# A nanobody against a DUF1488 protein, one substitution at a time

The site on this DUF1488 domain-containing protein, from the Sinorhizobium/Ensifer group, poses a problem of mixed chemistry. Acidic and basic side chains lie close to nonpolar patches and polar backbone groups. A binder must cover the greasy parts while compensating the polar ones for the water they lose.

Target sequence: MTKKLDWIVSAAVRYHGVTFSVPRPGRHDEILRPLYQLNAAAAVNGEEGFLTRTGHFLDRREAKRLAVEAGQFRKSARPETDELYTEDLW

The starting binder is a 123-residue nanobody: QVQLQESGGGLVQPGGSLRLSCAASGDTSRIRSWGWYRQAPGHQRELVAVKRISGFEIYTESVKGRFTISRDNARKMVYLQMNSLKPEDTAVYYCNALPYYRSGYNPDDYGYWGQGTQVTVSS

Numbering runs sequentially along each chain, without an antibody scheme, and residues belong to the binder unless marked as the target's. Every structure here is predicted, and every binding outcome is inferred from those structures, with nothing measured. Each mutant is made from, and compared with, the current lead, meaning the best design so far.

## CDR1 at the edge of the site

R30N shortens and neutralizes an arginine that rests against target R61, despite their shared positive charge. The mutant is predicted to engage the target less strongly than the starting design, which remains the lead. It has no reliably modelled position on the target, so its contacts cannot be read. The long side chain may contribute more than the repulsion costs.

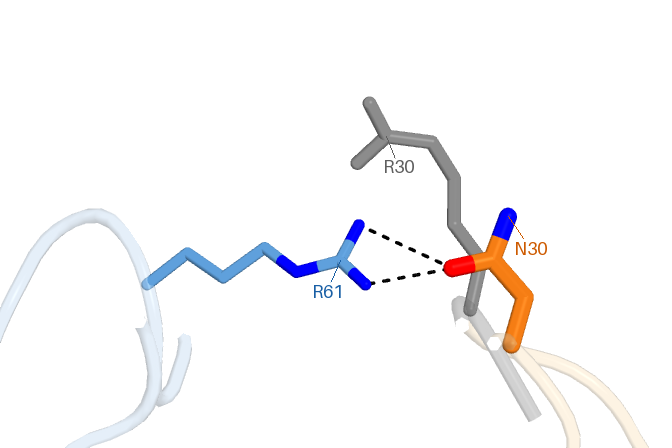
R30N beside target R61, with the old side chain in gray, the new one in orange and the target in blue. Throughout, dashed lines are the polar contacts of just the one model drawn; some don't hold up in repeat predictions, and the text doesn't count them.

T28I makes a small polar residue hydrophobic, at a position with no persistent target contact. Next to the current lead, the mutant is modelled to bind about equally well, and it is not kept. Isoleucine finds no lasting partner either, which probably explains the indifference.

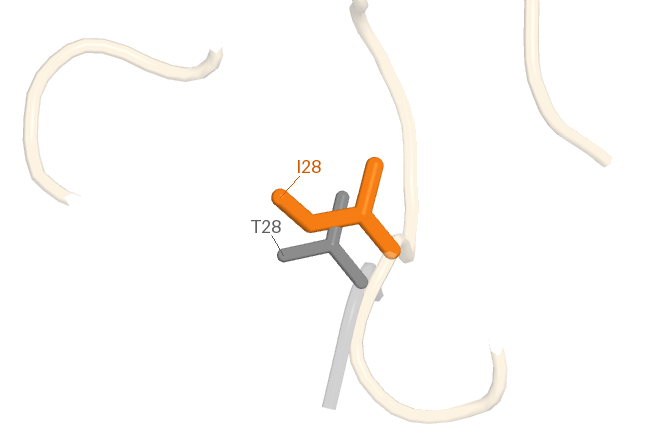
T28I, with no target residue near enough to draw.

## CDR2 against the target's backbone and E48

R52Y replaces an arginine that lies against target L32 and E48, forms a salt bridge with that glutamate, and hydrogen-bonds to the backbone of target A43, V44 and G46. There is reason to expect that this makes binding much weaker, and the lead stands. No dependable pose emerges. Tyrosine has neither the charge nor the fan of hydrogen-bond donors that a guanidinium group offers, so it probably cannot sustain this network.

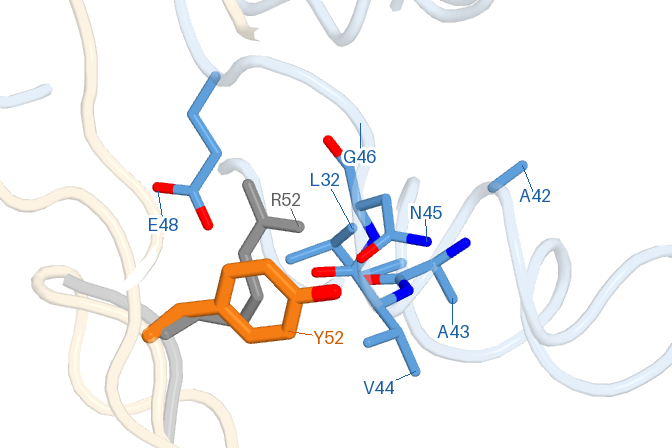
R52Y laid onto the earlier pose, with target L32, A43, V44, G46 and E48 among the residues drawn.

S54H puts an imidazole ring in place of a serine that hydrogen-bonds to target E48 through both side chain and backbone. The substitution leaves the nanobody a weaker predicted binder and is dropped. The mutant's placement is uncertain, but a ring plausibly cannot reproduce the close approach of a small hydroxyl to the carboxylate.

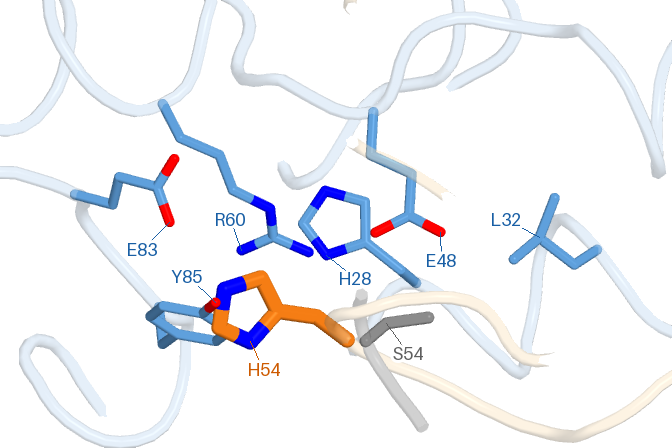
S54H laid onto the earlier pose, among target H28, L32, E48, R60, E83 and Y85.

V50Y enlarges a valine that only grazes target V44. For predicted binding, the substitution is very harmful, so valine stays. The complex cannot be modelled with confidence. Crowding is a reasonable guess, since a light contact need not mean there is room for a larger side chain.

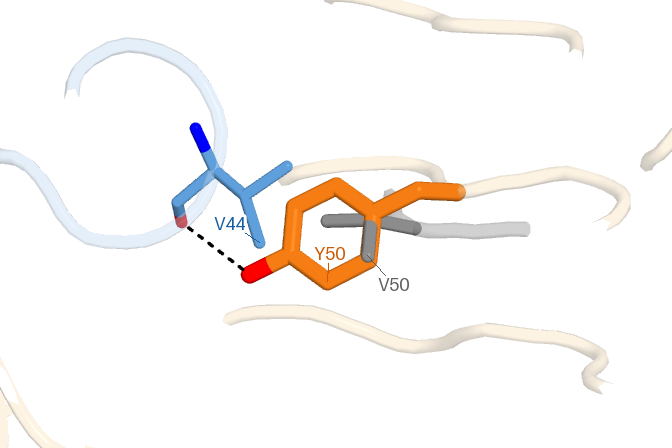
V50Y next to target V44.

## CDR3 and CDR1 beside the charged patch

Y101L exchanges a CDR3 tyrosine, which leans on target E47, for a smaller aliphatic residue. The prediction is that this renders the nanobody more potent at binding, and the mutant becomes the current lead. Leucine only brushes target E47, so added contact does not explain the gain. A bulky ring may simply be awkward here.

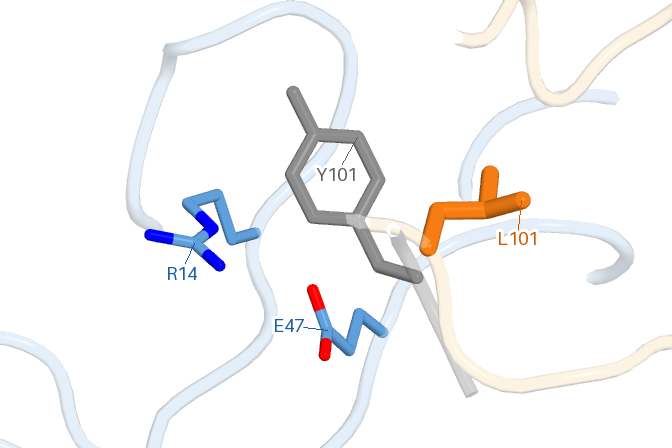
Y101L with target R14 and E47.

R30K keeps the positive charge of an arginine that, in the new lead, forms a salt bridge with target D59 and lies against target R61. The mutant is predicted to engage the target less strongly and is set aside. Lysine remains near the like charge of target R61 but loses the salt bridge and the packing. Elsewhere, R52 gains a hydrogen bond to the backbone of target V44, and D108 stops packing against target Y15. Taken with R30N, this suggests that arginine's reach and flat head group matter beyond charge alone.

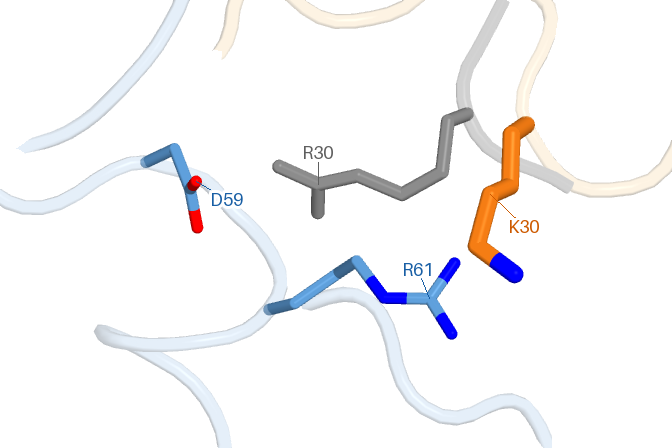
R30K with target D59 and R61.

R102H changes an arginine with no stable target contact into a shorter, mostly neutral residue. Next to the current lead, the mutant is computed to bind worse, so arginine is retained. Histidine makes no stable contact either, while D108 loses its packing against target Y15 and its hydrogen bond to target N45. The effect may travel through the shape of CDR3.

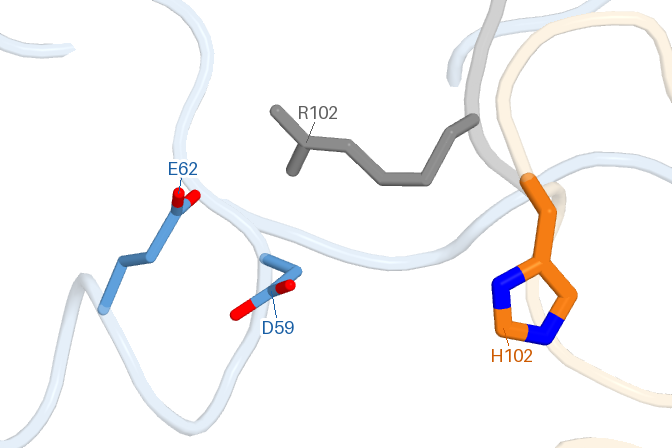
R102H with target D59 and E62.

## Around target V44 and N45

I58L moves the branch point of a CDR2 side chain nestled against target Y36, A43 and V44. There is reason to expect weaker binding, and the lead is unchanged. Leucine keeps only target Y36. New hydrogen bonds appear at R52 and P107, but L47 parts from target V44, I53 parts from target R60, and the S54 backbone loses its bond to target E48. This patch seems to select for shape as well as hydrophobicity.

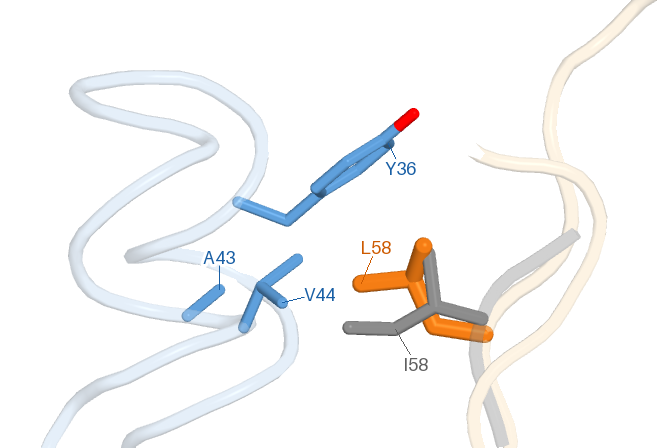
I58L with target Y36, A43 and V44.

D108E lengthens a CDR3 aspartate that hydrogen-bonds to target Y15, H16 and N45 and also rests on that tyrosine. The substitution leaves the nanobody about as good a predicted binder, and it is not adopted. Glutamate holds no steady contact, and packing is lost between L47 and target V44 and between P107 and target Y15. The contacts do not explain why these losses cost so little.

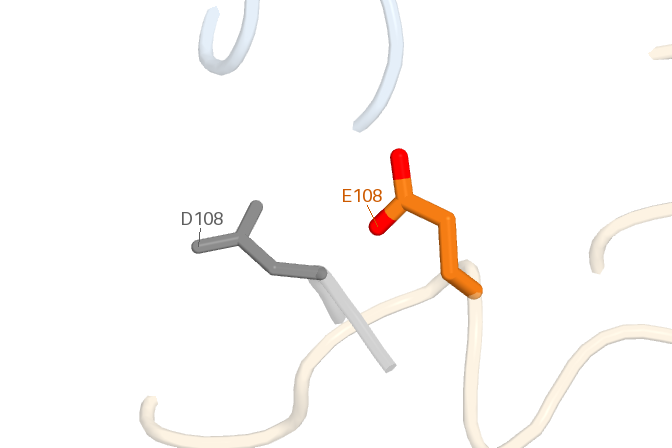
D108E, with the old binder laid onto the new pose and no target residue near enough to draw.

L98A trims a CDR3 leucine that sits against target N45. For modelled binding this is very harmful, and leucine stays. Alanine loses the contact and the nanobody shifts. The Y59 backbone gains a hydrogen bond to target Y36, but R32 releases the backbone of target N45 and G46, and I53 leaves target R60. Leucine probably acts as a prop that keeps other residues aligned.

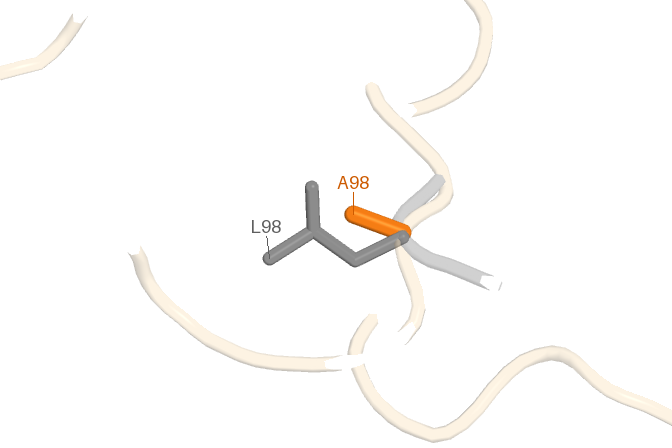
L98A, with the old binder laid onto the new pose and no target residue in drawing range.

## The middle of CDR3

Y100E places an acid where a tyrosine lies against target D59. In the prediction, this renders the nanobody about equally potent at binding, so the lead stands. Glutamate forms a salt bridge with target R61 but also sits near the negative target D59. R52 gains a bond to the target's backbone, R32 loses its bond to target G46, and L47 leaves target V44. The gains and losses plausibly cancel.

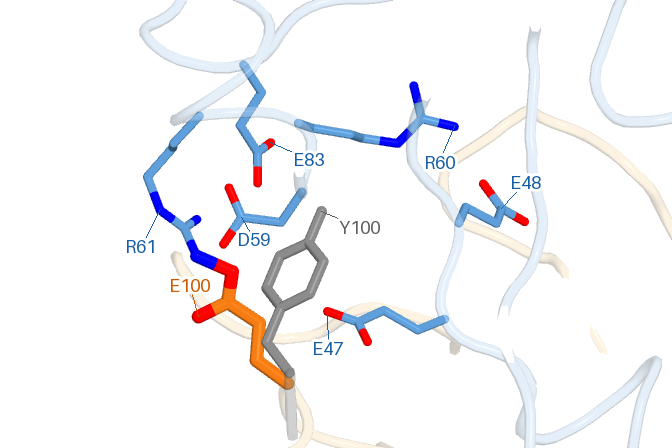
Y100E among target E47, E48, D59, R60, R61 and E83.

Y105A removes an aromatic ring that has no consistent contact with the target. The mutant is predicted to engage the target more strongly and becomes the current lead, carrying Y101L with it. Alanine has no target partner either, but Y100 now packs against target R61 and L101 against target E47. Losing the ring may let the loop settle closer.

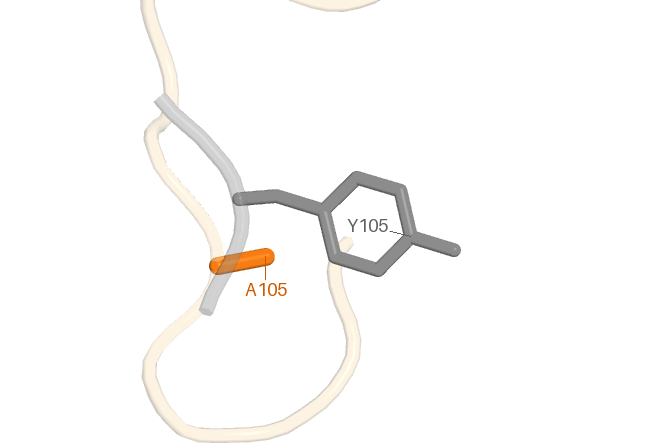
Y105A, with no target residue close enough to show.

## The loops and their supporting strands

V50L adds a carbon to the valine that lightly touches target V44. Next to the current lead, the mutant is modelled to bind far worse and is discarded. Leucine still only skims that residue. R52 gains a bond to the backbone of target V44, while L47 loses its packing there and I53 leaves target Y85. As with V50Y, extra bulk probably disturbs the neighbours.

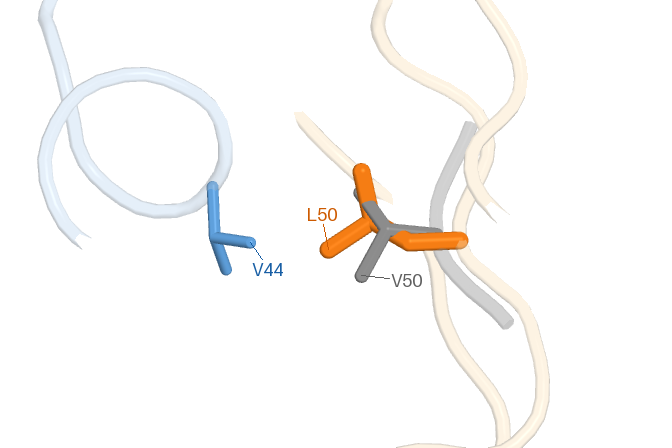
V50L next to target V44.

I53P introduces a rigid ring where isoleucine contacts target R60 and Y85. There is reason to expect binding that is neither clearly stronger nor weaker, and the lead keeps isoleucine. Proline packs against target E48 and R60, while R32 gains contact with target E47, and V50 and R52 with target V44. The loop apparently tolerates the constraint, trading one packing arrangement for another.

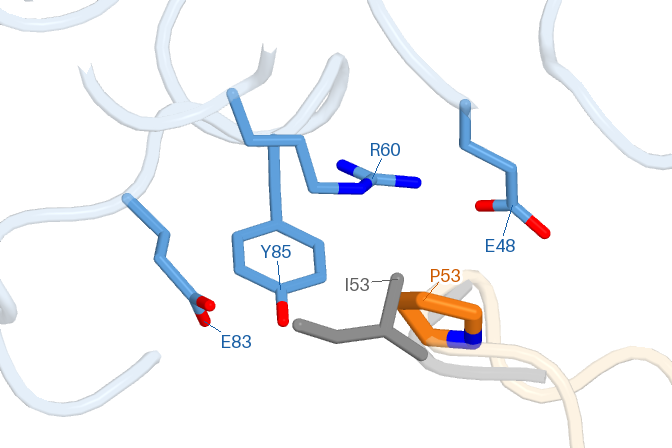
I53P with target E48, R60, E83 and Y85.

W34M swaps a CDR1 tryptophan that makes no sustained target contact for a slimmer, flexible side chain. The substitution leaves the nanobody a stronger predicted binder and joins the current lead. Methionine also stays off the target, but framework K76 gains a salt bridge with target E83, and R52 bonds to the backbone of target V44. R30 no longer sits close to the like charge of target R61, and L47 loses target V44. Repacking within the nanobody may adjust how its binding face is presented.

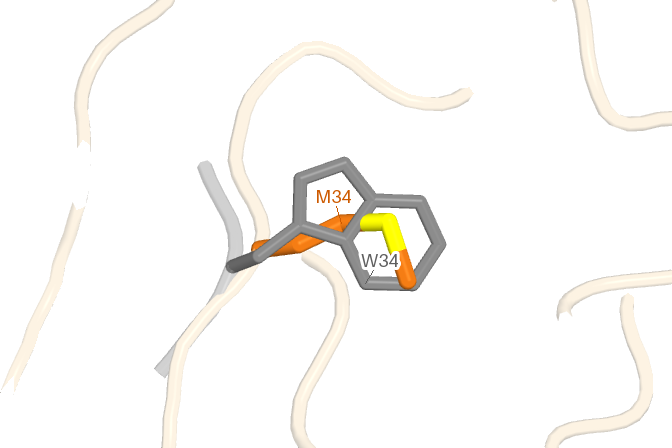
W34M, with no target residue within drawing distance.

P107H replaces a CDR3 proline that rests on target Y15 and H16. For computed binding this is harmful, and proline is kept. Histidine preserves that packing and adds hydrogen bonds to the backbone of target R14 and H16, while I53 gains contact with target E48. However, D108 loses its hold on target Y15, and the bridge from K76 to target E83 breaks. The new bonds may not repay these losses and the loss of proline's rigidity.

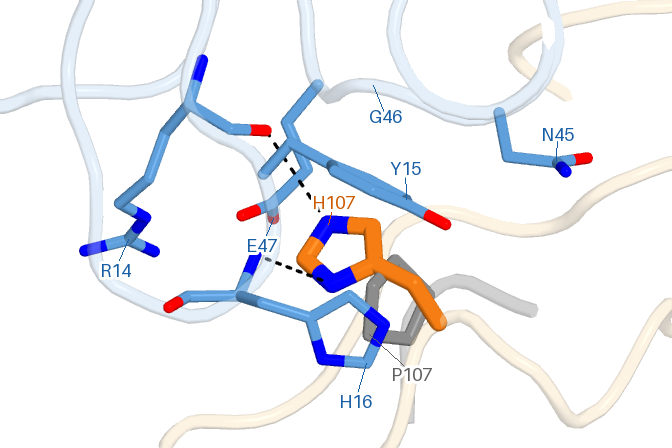
P107H with target R14, Y15, H16, N45, G46 and E47.

Y59T shrinks a CDR2 tyrosine that makes only glancing contact with target Y36. This is predicted to render the nanobody far less potent at binding, and the lead holds. Threonine has no steady contact, and the bridge from K76 to target E83 disappears, although V50 now packs against target V44. These changes hardly account for so large a drop, so the ring may support the nanobody's own structure.

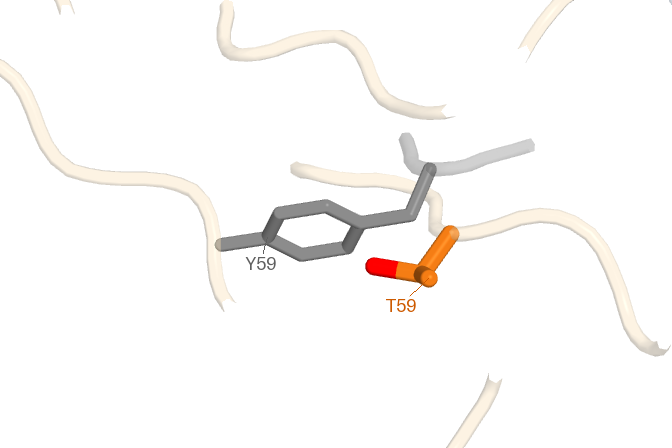
Y59T, with no target residue near enough to appear.

## The whole interface

The best design carries Y101L, Y105A and W34M. It is predicted to bind far better than the starting nanobody, and its interface is modelled with confidence.

Final sequence: QVQLQESGGGLVQPGGSLRLSCAASGDTSRIRSMGWYRQAPGHQRELVAVKRISGFEIYTESVKGRFTISRDNARKMVYLQMNSLKPEDTAVYYCNALPYLRSGANPDDYGYWGQGTQVTVSS

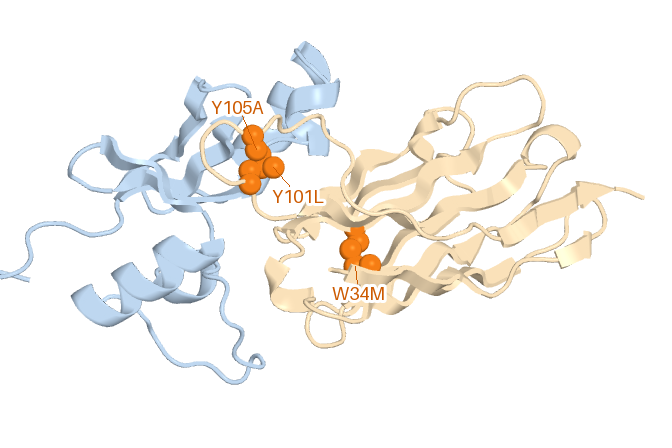
The final complex, with the target in pale blue, the binder in pale orange and the side chains changed by W34M, Y101L and Y105A as orange spheres.

The predictions favor a polar centre built on the target's stretch from A43 to E48. Arginines at binder positions 32 and 52 hydrogen-bond to its backbone, while R52 and the small hydroxyl of S54 engage target E48. Fitted nonpolar side chains surround this centre: I58 on target Y36, A43 and V44, L98 on target N45, and the untested F56 on target L32 and R33. Proline is preferred to histidine at 107, against target Y15 and H16. Positions 53, 100 and 108 are more forgiving, accepting proline at the first and glutamate at the others.

The predictions also favor smaller nonpolar side chains over the original aromatics at 34, 101 and 105, probably for indirect reasons. Sparse contact does not make a residue dispensable, however, and R30, Y59 and R102 are best retained. The changes to avoid are adding bulk at 50 or 54, reshaping I58, trimming L98 and giving up the arginine at 52.